Mutating an antibody Fv against the roqA carrier domain

The target is the carrier domain of nonribosomal peptide synthase roqA from Penicillium rubens.

Target sequence: KPTTEQERFVRASFATALSLNEEAIGMDDSFFALGGDSITAMRVLTLCRRRNMAISMQEFLSKNTVTLFCKHVILIQ

Starting Fv, with its heavy chain (HC) and light chain (LC) each numbered sequentially: VH: EVQLLESGGGLVQPGGSLRLSCAASGFTLSKYDMAWVRQAPGKGLEWVSLLTVFNNRGYYADSVKGRFTISRDNSKNTLFLQMNRLRVEDTAVYFCVRILDVASLVFDLWGRGTLVTVSS VL: DIQMTQSPSTLSASVGDRVTMTCRASQTIYDFLAWYQQKPGKAPKLLIYQASILQSGIPSRFSGSGSGTEFTLTISSLQPDDVATYYCQQVNDGFTFGLGTKVEIK

Backbone model:
């Protein structure tokens, strides 16, 4: 149920990194509970940097849902 | 003192098996991603395997997939690399490595290495 | 697969010289690049991570720069203790090392 372009992109990035369908990713599901790890997390961060969205891995470890990611991401130009 | 100590290397024939051990001291191994990196004599460095702290997932280089298994025993603070169906190309010094942190994925602490020689 | 190309293969310089070596990635790796020093018979030692961040305990004469596909390791004043082979490593997608630059004293 993403409502913004950022939320749609981050959800898609989770899906890509985890090799899951986007529909399997709830907005409040923990990335790591979905089977993520440090390697797949780095993939998410890299995909998001292509869209100028940055979050540290340390923050991602605690802000690890699509909703929380989008609340804490920094837009860089 | 923080350190990693590898053991279990030796001479083995092609098709054989070895299990490498890496004892960690001065830190809790299960709090870090851990890796194995090898270096063939006179050659550069090649990443072999990584075990993530999240979900205990093993990752492998294509050259060793299906033959090598990374694991750990938290009660012994020890990392393992089970190497099966060894090939001459697997001859190398094998280093146990700790990953600095999840965000950087860089290899900050290295053991002394253990030599594996695969030769008939 | 991301290929890492280091140049030069061998670098000879005098004590006190400023030396530079380069590492090139086949596609962007942003700043996900580390540098290691390895002396003969020893394990590699981390020098630089995230392209430019100096690891704790590493002398300030070492510095790293670059992003994207081109990266440089610089030793501002070469010392005898710096004789070693230097490897770059990308950690953007997999863990690929370059083939190394061997640094020698003239």
């Amino acid at each position: 149920k993403p409502t913004t372009e950022q939320e749609r992109f981050v959800r898609a990035s989770f899906a890509t990194a985890l090799s899951l369908n986007e529909e399997a990713i709830g907005m409040d599901d923990s990335f790591f509970a979905l089977g993520g790890d440090s390697i797949t997390a780095m993939r998410v961060l890299t995909l998001c940097r292509r869209r100028n969205m940055a979050i540290s891995m340390q923050e991602f470890l605690s802000k690890n849902t699509v909703t929380l990611f989008c609340k804490h991401v920094i837009l860089i130009q | 003192e923080v350190q990693l100590l590898e053991s279990g290397g030796g001479l083995v024939q092609p098709g054989g098996s070895l299990r490498l051990s890496c004892a960690a001291s001065g830190f809790t191994l299960s709090k870090y991603d851990m890796a194995w990196v090898r270096q063939a004599p006179g050659k550069g460095l090649e990443w072999v395997s990584l075990l993530t702290v999240f979900n205990n997932r093993g990752y492998y280089a294509d050259s060793v997939k299906g033959r090598f298994t990374i694991s750990r025993d938290n009660s012994k603070n020890t990392l393992f690399l089970q190497m099966n169906r060894l090939r001459v190309e697997d001859t190398a010094v094998y280093f146990c490595v700790r990953i600095l942190d999840v965000a950087s994925l860089v290899f900050d602490l290295w053991g002394r290495g253990t030599l594996v020689t695969v030769s008939s | 697969d991301i290929q890492m190309t280091q140049s030069p293969s061998t670098l000879s310089a005098s004590v006190g010289d400023r030396v530079t070596m380069t590492c090139r990635a086949s596609q962007t790796i942003y700043d996900f690049l580390a540098w290691y020093q390895q002396k003969p018979g020893k394990a590699p030692k981390l020098l630089i991570y995230q392209a430019s961040i100096l690891q704790s305990g590493i002398p300030s004469r070492f510095s790293g720069s670059g992003s994207g596909t081109e990266f440089t390791l610089t030793i501002s004043s070469l010392q005898p203790d710096d004789v070693a082979t230097y490897y770059c490593q990308q950690v953007n997608d997999g863990f690929t090392f370059g083939l190394g630059t061997k640094v020698e004293i003239k």

Every structure and binding outcome here comes from computation, not measurement.

(1) Q: In the starting design, which is the first template, HC Leu50 rests against target Ile39 and LC Asn92 hydrogen-bonds to target Thr46. Would HC L50R + LC N92V disrupt binding?
A: Yes, predicted binding is severely disrupted, and the candidate cannot be placed reliably on the target. A charge beside nonpolar Ile39 or the loss of a hydrogen-bonding amide could be responsible. The template stays.

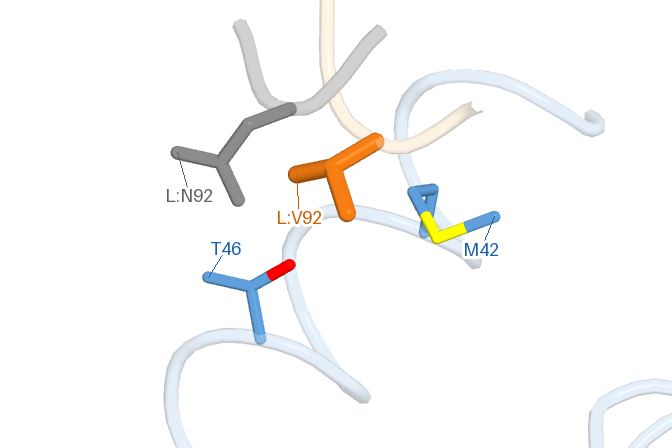
LC N92V is shown near target Met42 and Thr46, with the old side chain gray, the new one orange and target residues blue. Here and below, any dashes link polar atoms that lie close in one sampled model; the text goes by what most predictions agree on, which may be fewer bonds.

(2) Q: HC Thr52 and HC Tyr59 both touch and hydrogen-bond to target Asp37, and the tyrosine also meets target Ile39. In which direction does HC T52N + HC Y59I shift affinity?
A: Downward; predicted affinity drops sharply, and the template is kept. No dependable binding geometry emerges. Isoleucine lacks a hydroxyl and asparagine positions its polar group differently, so the aspartate may lose its partners.

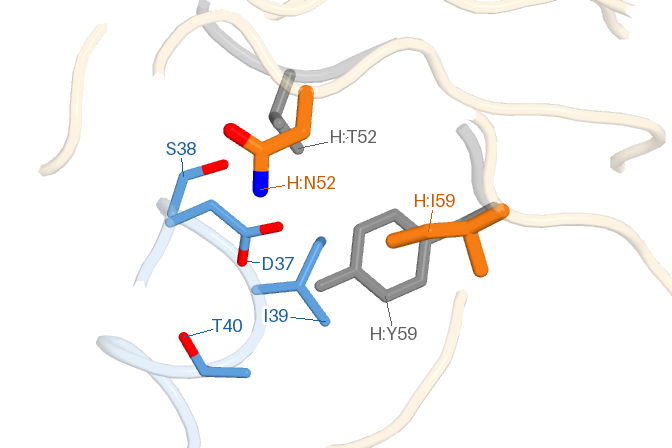
HC T52N + HC Y59I is laid onto the template's pose, beside target Asp37, Ser38, Ile39 and Thr40.

(3) Q: Does HC T52D alone, replacing the threonine that bonds to target Asp37, leave binding better or worse than the template's?
A: Far worse, by prediction, so it is discarded. The new contacts are uncertain, but the mutation swaps a hydrogen-bond donor for a negative charge, which probably repels the target's aspartate.

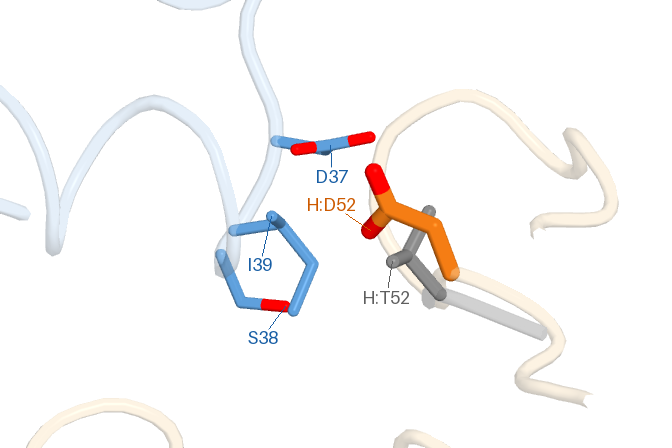
HC T52D is laid onto the template's pose, beside target Asp37, Ser38 and Ile39.

(4) Q: HC Val102 lies against target Ser38, and HC Ala103 against target Met57. Is HC V102T + HC A103I an improvement over the template?
A: No, it is a predicted step backward and is dropped. The candidate has no trustworthy placement. Isoleucine may be too bulky for the alanine's space, though this pair cannot separate that from the threonine's effect.

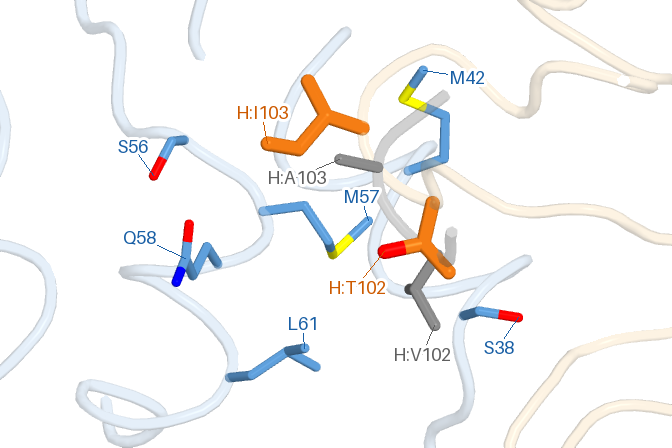
HC V102T + HC A103I is shown with target residues including Ser38, Met57, Gln58 and Leu61.

(5) Q: HC Phe54 contacts target Phe32, Asp37 and Leu61, while LC Gly94 has no lasting contact. Would HC F54M + LC G94L disrupt binding?
A: No, it enhances predicted binding, and this candidate becomes the template. HC Met54 still meets target Phe32 and Asp37, and LC Leu94 grazes target Ile39 and Met42. Nearby, HC Asn55 trades its contacts with target Phe32, Gly35 and Gly36 for packing and a hydrogen bond at Asp37. Flexible methionine may let the loop settle, or leucine may add useful nonpolar surface.

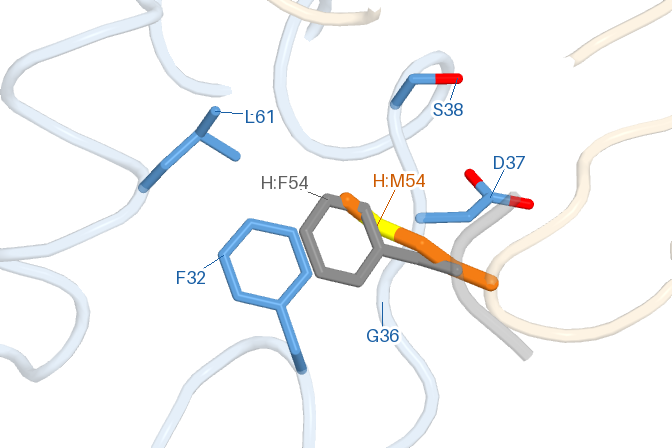
HC F54M is shown with target Phe32, Gly36, Asp37, Ser38 and Leu61.

(6) Q: LC Phe32 brushes target Arg49, and LC Phe95 sits against target Ile39. Which way does LC F32P + LC F95Q move affinity?
A: Downward; affinity is expected to fall, so the template stands. Neither new residue keeps a consistent contact, and HC Asn55 loses its hydrogen bond to target Asp37. Lost aromatic packing is a likely cause, and proline may also distort its loop.

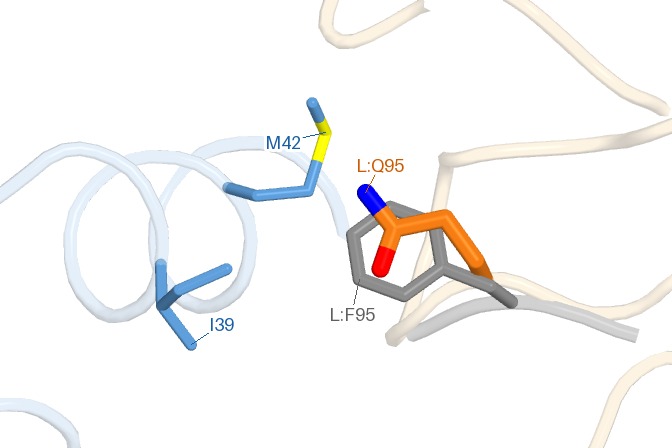
LC F95Q is shown with target Ile39 and Met42.

(7) Q: HC Met54 touches target Phe32 and Asp37, while HC Tyr59 bonds to that aspartate and covers target Ile39. Does HC M54V + HC Y59S leave binding better or worse?
A: Much worse in the prediction, and neither mutation is kept. The complex has no reliable arrangement. Both replacements are shorter, and serine's hydroxyl probably cannot reach where tyrosine's does.

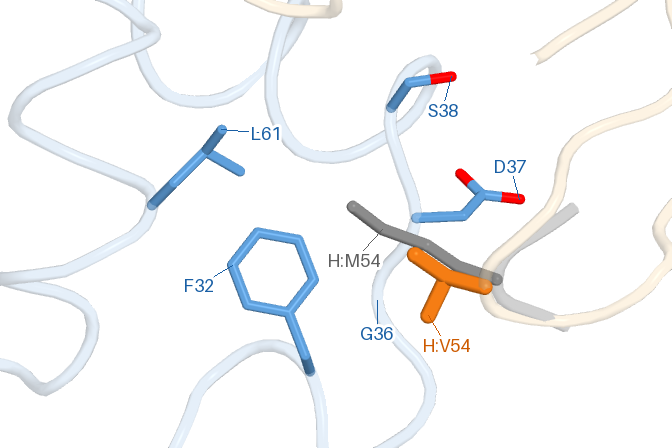
HC M54V is shown with target Phe32, Gly36, Asp37, Ser38 and Leu61.

(8) Q: HC Asp108 makes no stable target contact, and LC Asn92 now only skims target Met42 and Thr46. Is HC D108A + LC N92Y an improvement?
A: Yes, a predicted improvement, and both mutations enter the template. LC Tyr92 packs against target Thr46, while HC Ala108 stays off the interface. HC Leu105 gains contact with target Ile39, and HC Val102 leaves target Ser38. The larger ring plausibly fills space beside the target helix, although an indirect benefit from the alanine is possible.

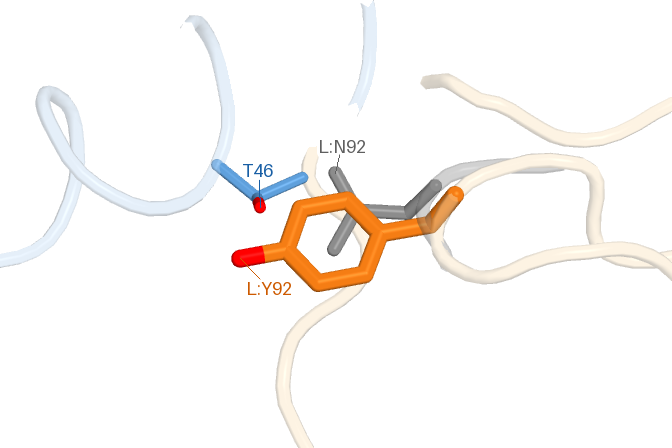
LC N92Y is shown with target Thr46.

(9) Q: HC Thr52 and HC Tyr59 still hydrogen-bond to target Asp37, with the tyrosine against target Ile39. Would HC T52M + HC Y59H disrupt binding?
A: Yes, computed binding is badly disrupted, and the template is unchanged. The new contacts cannot be assigned with confidence. Methionine cannot donate a side-chain hydrogen bond and histidine is shorter than tyrosine, so the fit around the aspartate probably fails.

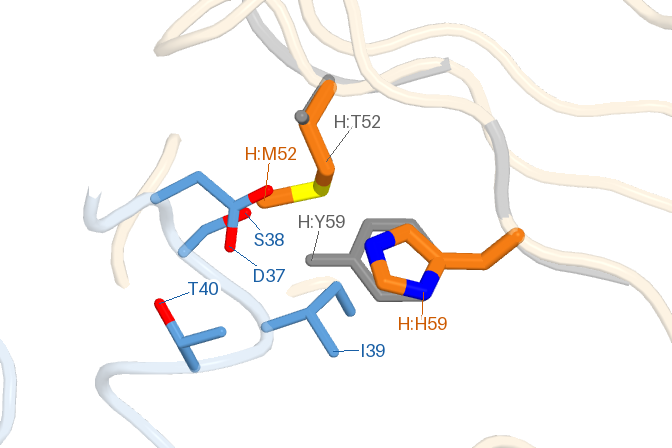
HC T52M + HC Y59H is laid onto the template's pose, beside target Asp37, Ser38, Ile39 and Thr40.

(10) Q: HC Thr52 bonds to target Asp37, and LC Leu94 now rests on target Ile39. In which direction does HC T52P + LC L94P shift affinity?
A: Downward; modelled affinity falls steeply, and the candidate is set aside. HC Pro52 touches the aspartate without a hydrogen bond, and LC Pro94 has no persistent contact. Either loss could matter, as could proline's constraint on the backbone.

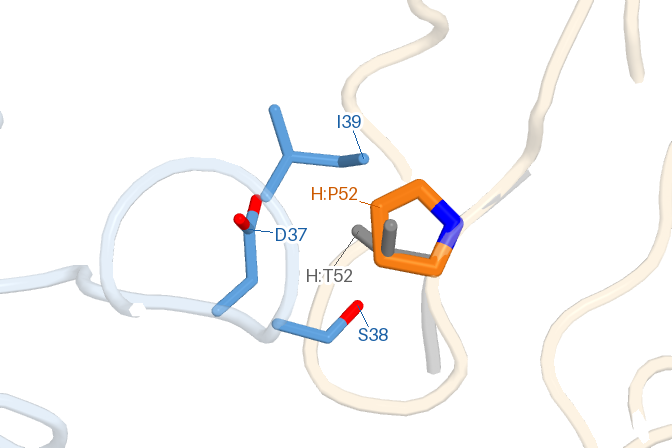
HC T52P is shown with target Asp37, Ser38 and Ile39.

(11) Q: LC Asp31 has no regular partner on the target. Does LC D31E leave binding better or worse than the template's?
A: Better, by prediction, and the mutation is carried forward. LC Glu31 forms a salt bridge with target Arg49, and HC Arg57 gains a hydrogen bond to the backbone of target Gly35. The charge is unchanged, so the benefit likely comes from glutamate's extra reach.

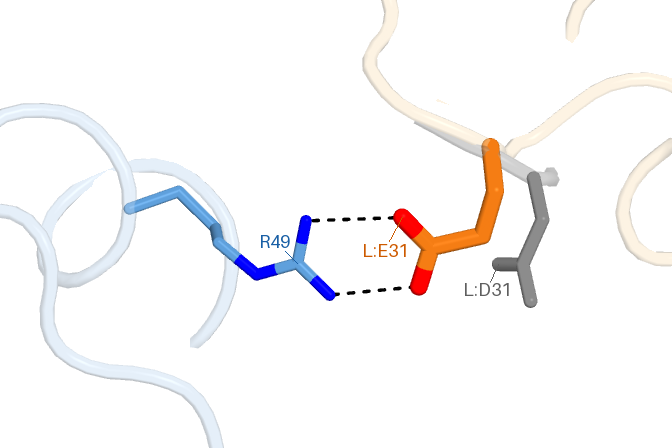
LC D31E is shown with target Arg49.

(12) Q: LC Tyr30 leans on target Arg49 and bonds to its backbone, while LC Tyr92 covers target Thr46. Is LC Y30E + LC Y92Q an improvement?
A: No, predicted binding is on par, so the template remains. LC Glu30 touches the arginine and forms a salt bridge with it, and LC Gln92 hydrogen-bonds to the threonine. The new polar interactions may roughly repay what the tyrosines provide.

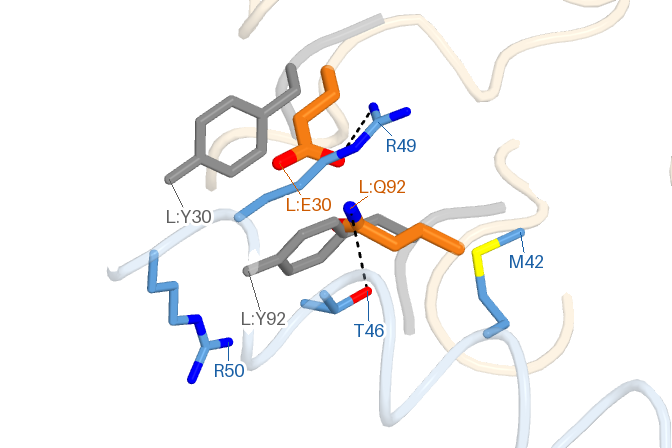
LC Y30E + LC Y92Q is shown with target Met42, Thr46, Arg49 and Arg50.

(13) Q: HC Arg57 bonds to the backbone of target Gly35, and LC Val91 lightly contacts target Met42. Would HC R57P + LC V91D disrupt binding?
A: Yes, predicted binding is greatly weakened, and the pair is rejected. HC Pro57 loses touch with the target, while LC Asp91 still grazes the methionine. HC Met54 leaves target Phe32 and HC Asn55 leaves target Gly35, although HC Asn56 gains a bond to target Asp37 and HC Leu105 meets target Ser38. Proline may reshape the loop, and a charge beside methionine may be costly too.

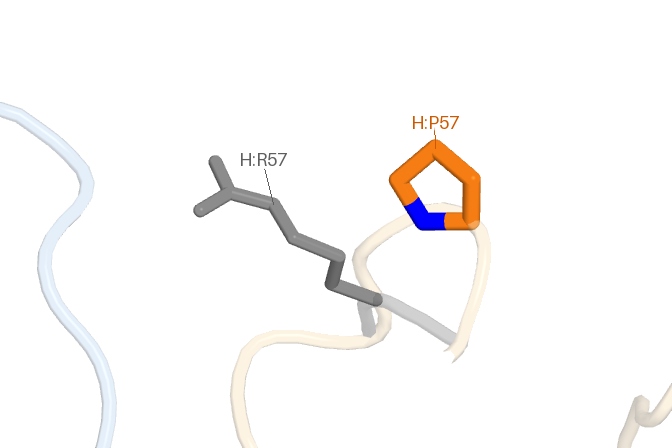
HC R57P is shown with the old binder laid onto the new pose and no target residue near enough to draw.

(14) Q: HC Asn55 now bonds to the backbone of target Gly35 and Gly36 and touches Gly35 and Asp37, while LC Tyr30 contacts target Arg49 and bonds to its backbone. Which way does HC N55S + LC Y30D move affinity?
A: Upward; predicted affinity rises, making this the template. HC Ser55 hydrogen-bonds to target Asp37. LC Asp30 touches target Arg49 and forms a salt bridge, while LC Phe32 loses contact with that arginine. Each mutation gives a charged target residue a suitable partner, so either or both may explain the gain.

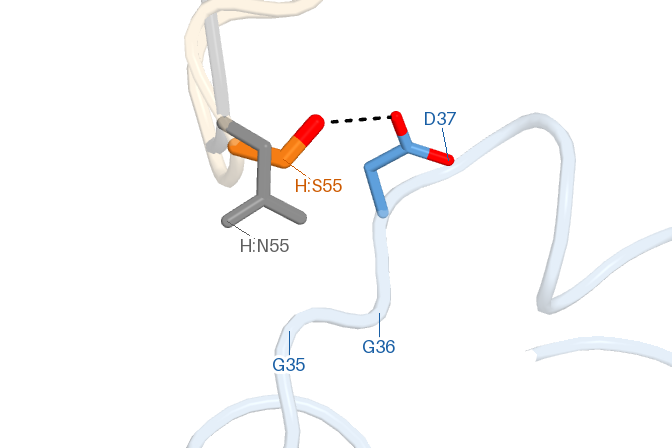
HC N55S is shown with target Gly35, Gly36 and Asp37.

(15) Q: HC Leu50 packs against target Ile39, and HC Thr52 bonds to target Asp37. Does HC L50I + HC T52V leave binding better or worse?
A: Worse, as computed, so the template holds. HC Ile50 only skims target Ile39, and HC Val52 touches the aspartate without bonding. HC Val102 regains target Ser38, and HC Ala103 loses target Gln58. Valine resembles threonine in shape, which suggests the missing hydroxyl matters, though looser packing at HC position 50 may contribute.

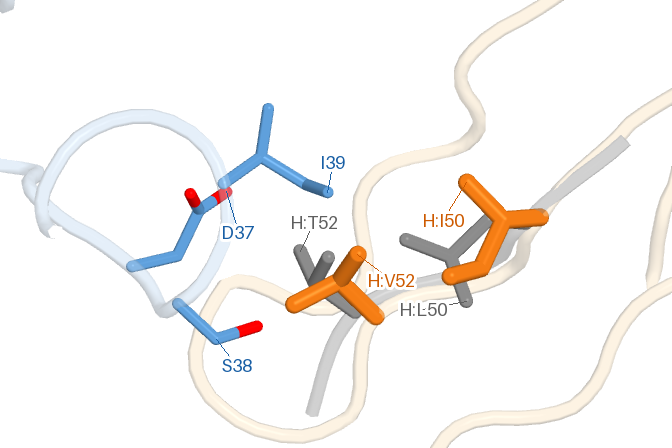
HC L50I + HC T52V is shown with target Asp37, Ser38 and Ile39.

(16) Q: HC Val102 now sits against target Leu61. Is HC V102T alone an improvement?
A: No, it is predicted to be on par and is not adopted. HC Thr102 makes glancing contact with target Ser38, Met57 and Leu61. This site seems to tolerate a polar group of similar size. That points to HC A103I as the trouble in candidate 4, although the template has since changed.

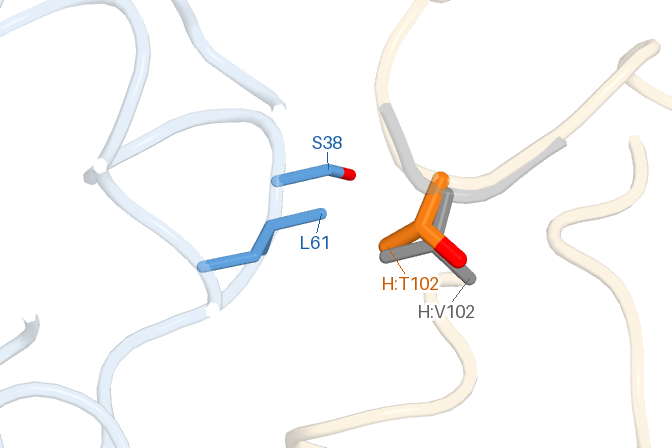
HC V102T is shown with target Ser38 and Leu61.

(17) Q: LC Leu94 lies against target Ile39. Would LC L94W disrupt binding?
A: Yes, predicted binding weakens, and leucine stays. LC Trp94 meets the same isoleucine, so the contacts do not explain the drop. The large, rigid ring may simply fit less comfortably.

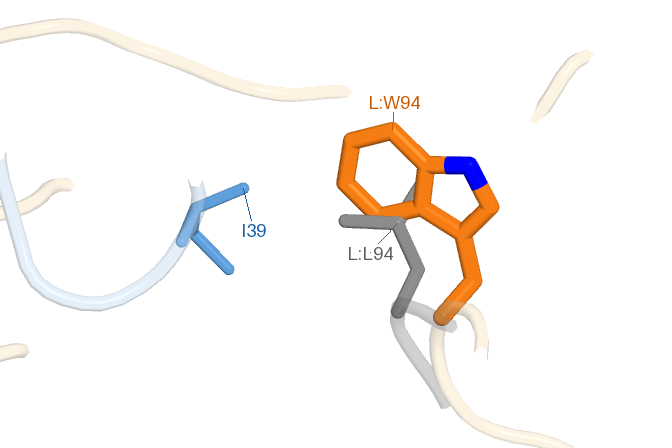
LC L94W is shown with target Ile39.

The best design overall is candidate 14, carrying HC F54M + HC N55S + HC D108A + LC Y30D + LC D31E + LC N92Y + LC G94L. It is predicted to bind far better than the starting design, and its interface is modelled with confidence.

Final sequence: VH: EVQLLESGGGLVQPGGSLRLSCAASGFTLSKYDMAWVRQAPGKGLEWVSLLTVMSNRGYYADSVKGRFTISRDNSKNTLFLQMNRLRVEDTAVYFCVRILDVASLVFALWGRGTLVTVSS VL: DIQMTQSPSTLSASVGDRVTMTCRASQTIDEFLAWYQQKPGKAPKLLIYQASILQSGIPSRFSGSGSGTEFTLTISSLQPDDVATYYCQQVYDLFTFGLGTKVEIK

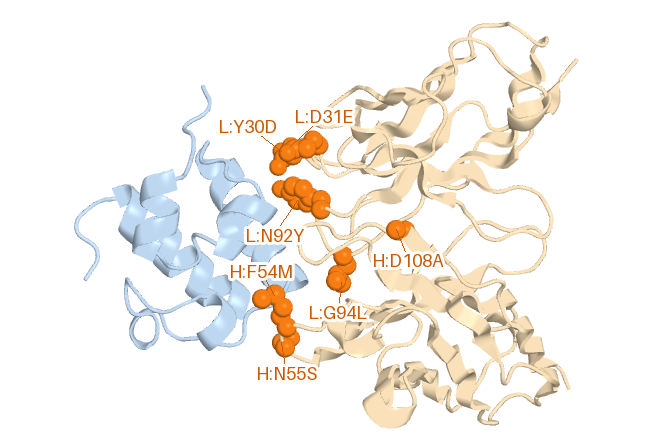
The whole final complex is shown with the target pale blue, the binder pale orange and side chains that differ from the start as orange spheres.

What does this target want from a binder? The predictions favor well-placed hydroxyl groups around target Asp37, supplied by HC Thr52, Ser55 and Tyr59, with HC Asp33 bonding to neighboring target Ser38. They also favor nonpolar cover for target Ile39 and Met42, from HC Leu50 and Leu105 and LC Phe32, Leu94 and Phe95. HC Met54 adds packing against target Phe32 and Leu61, as LC Tyr92 does against target Thr46.

At target Arg49, the predictions favor acidic side chains that can reach it, as LC Asp30 and Glu31 do. Only the glutamate's benefit is isolated; the other retained mutations arrive in pairs.

The clearest thing to avoid is an acid at HC position 52, beside target Asp37. Every candidate that replaces HC Thr52 or Tyr59 loses predicted affinity, as does tryptophan at LC position 94. Paired mutations also argue, less firmly, against prolines in the contact loops, charges beside target Ile39 and Met42, and extra bulk at HC position 103.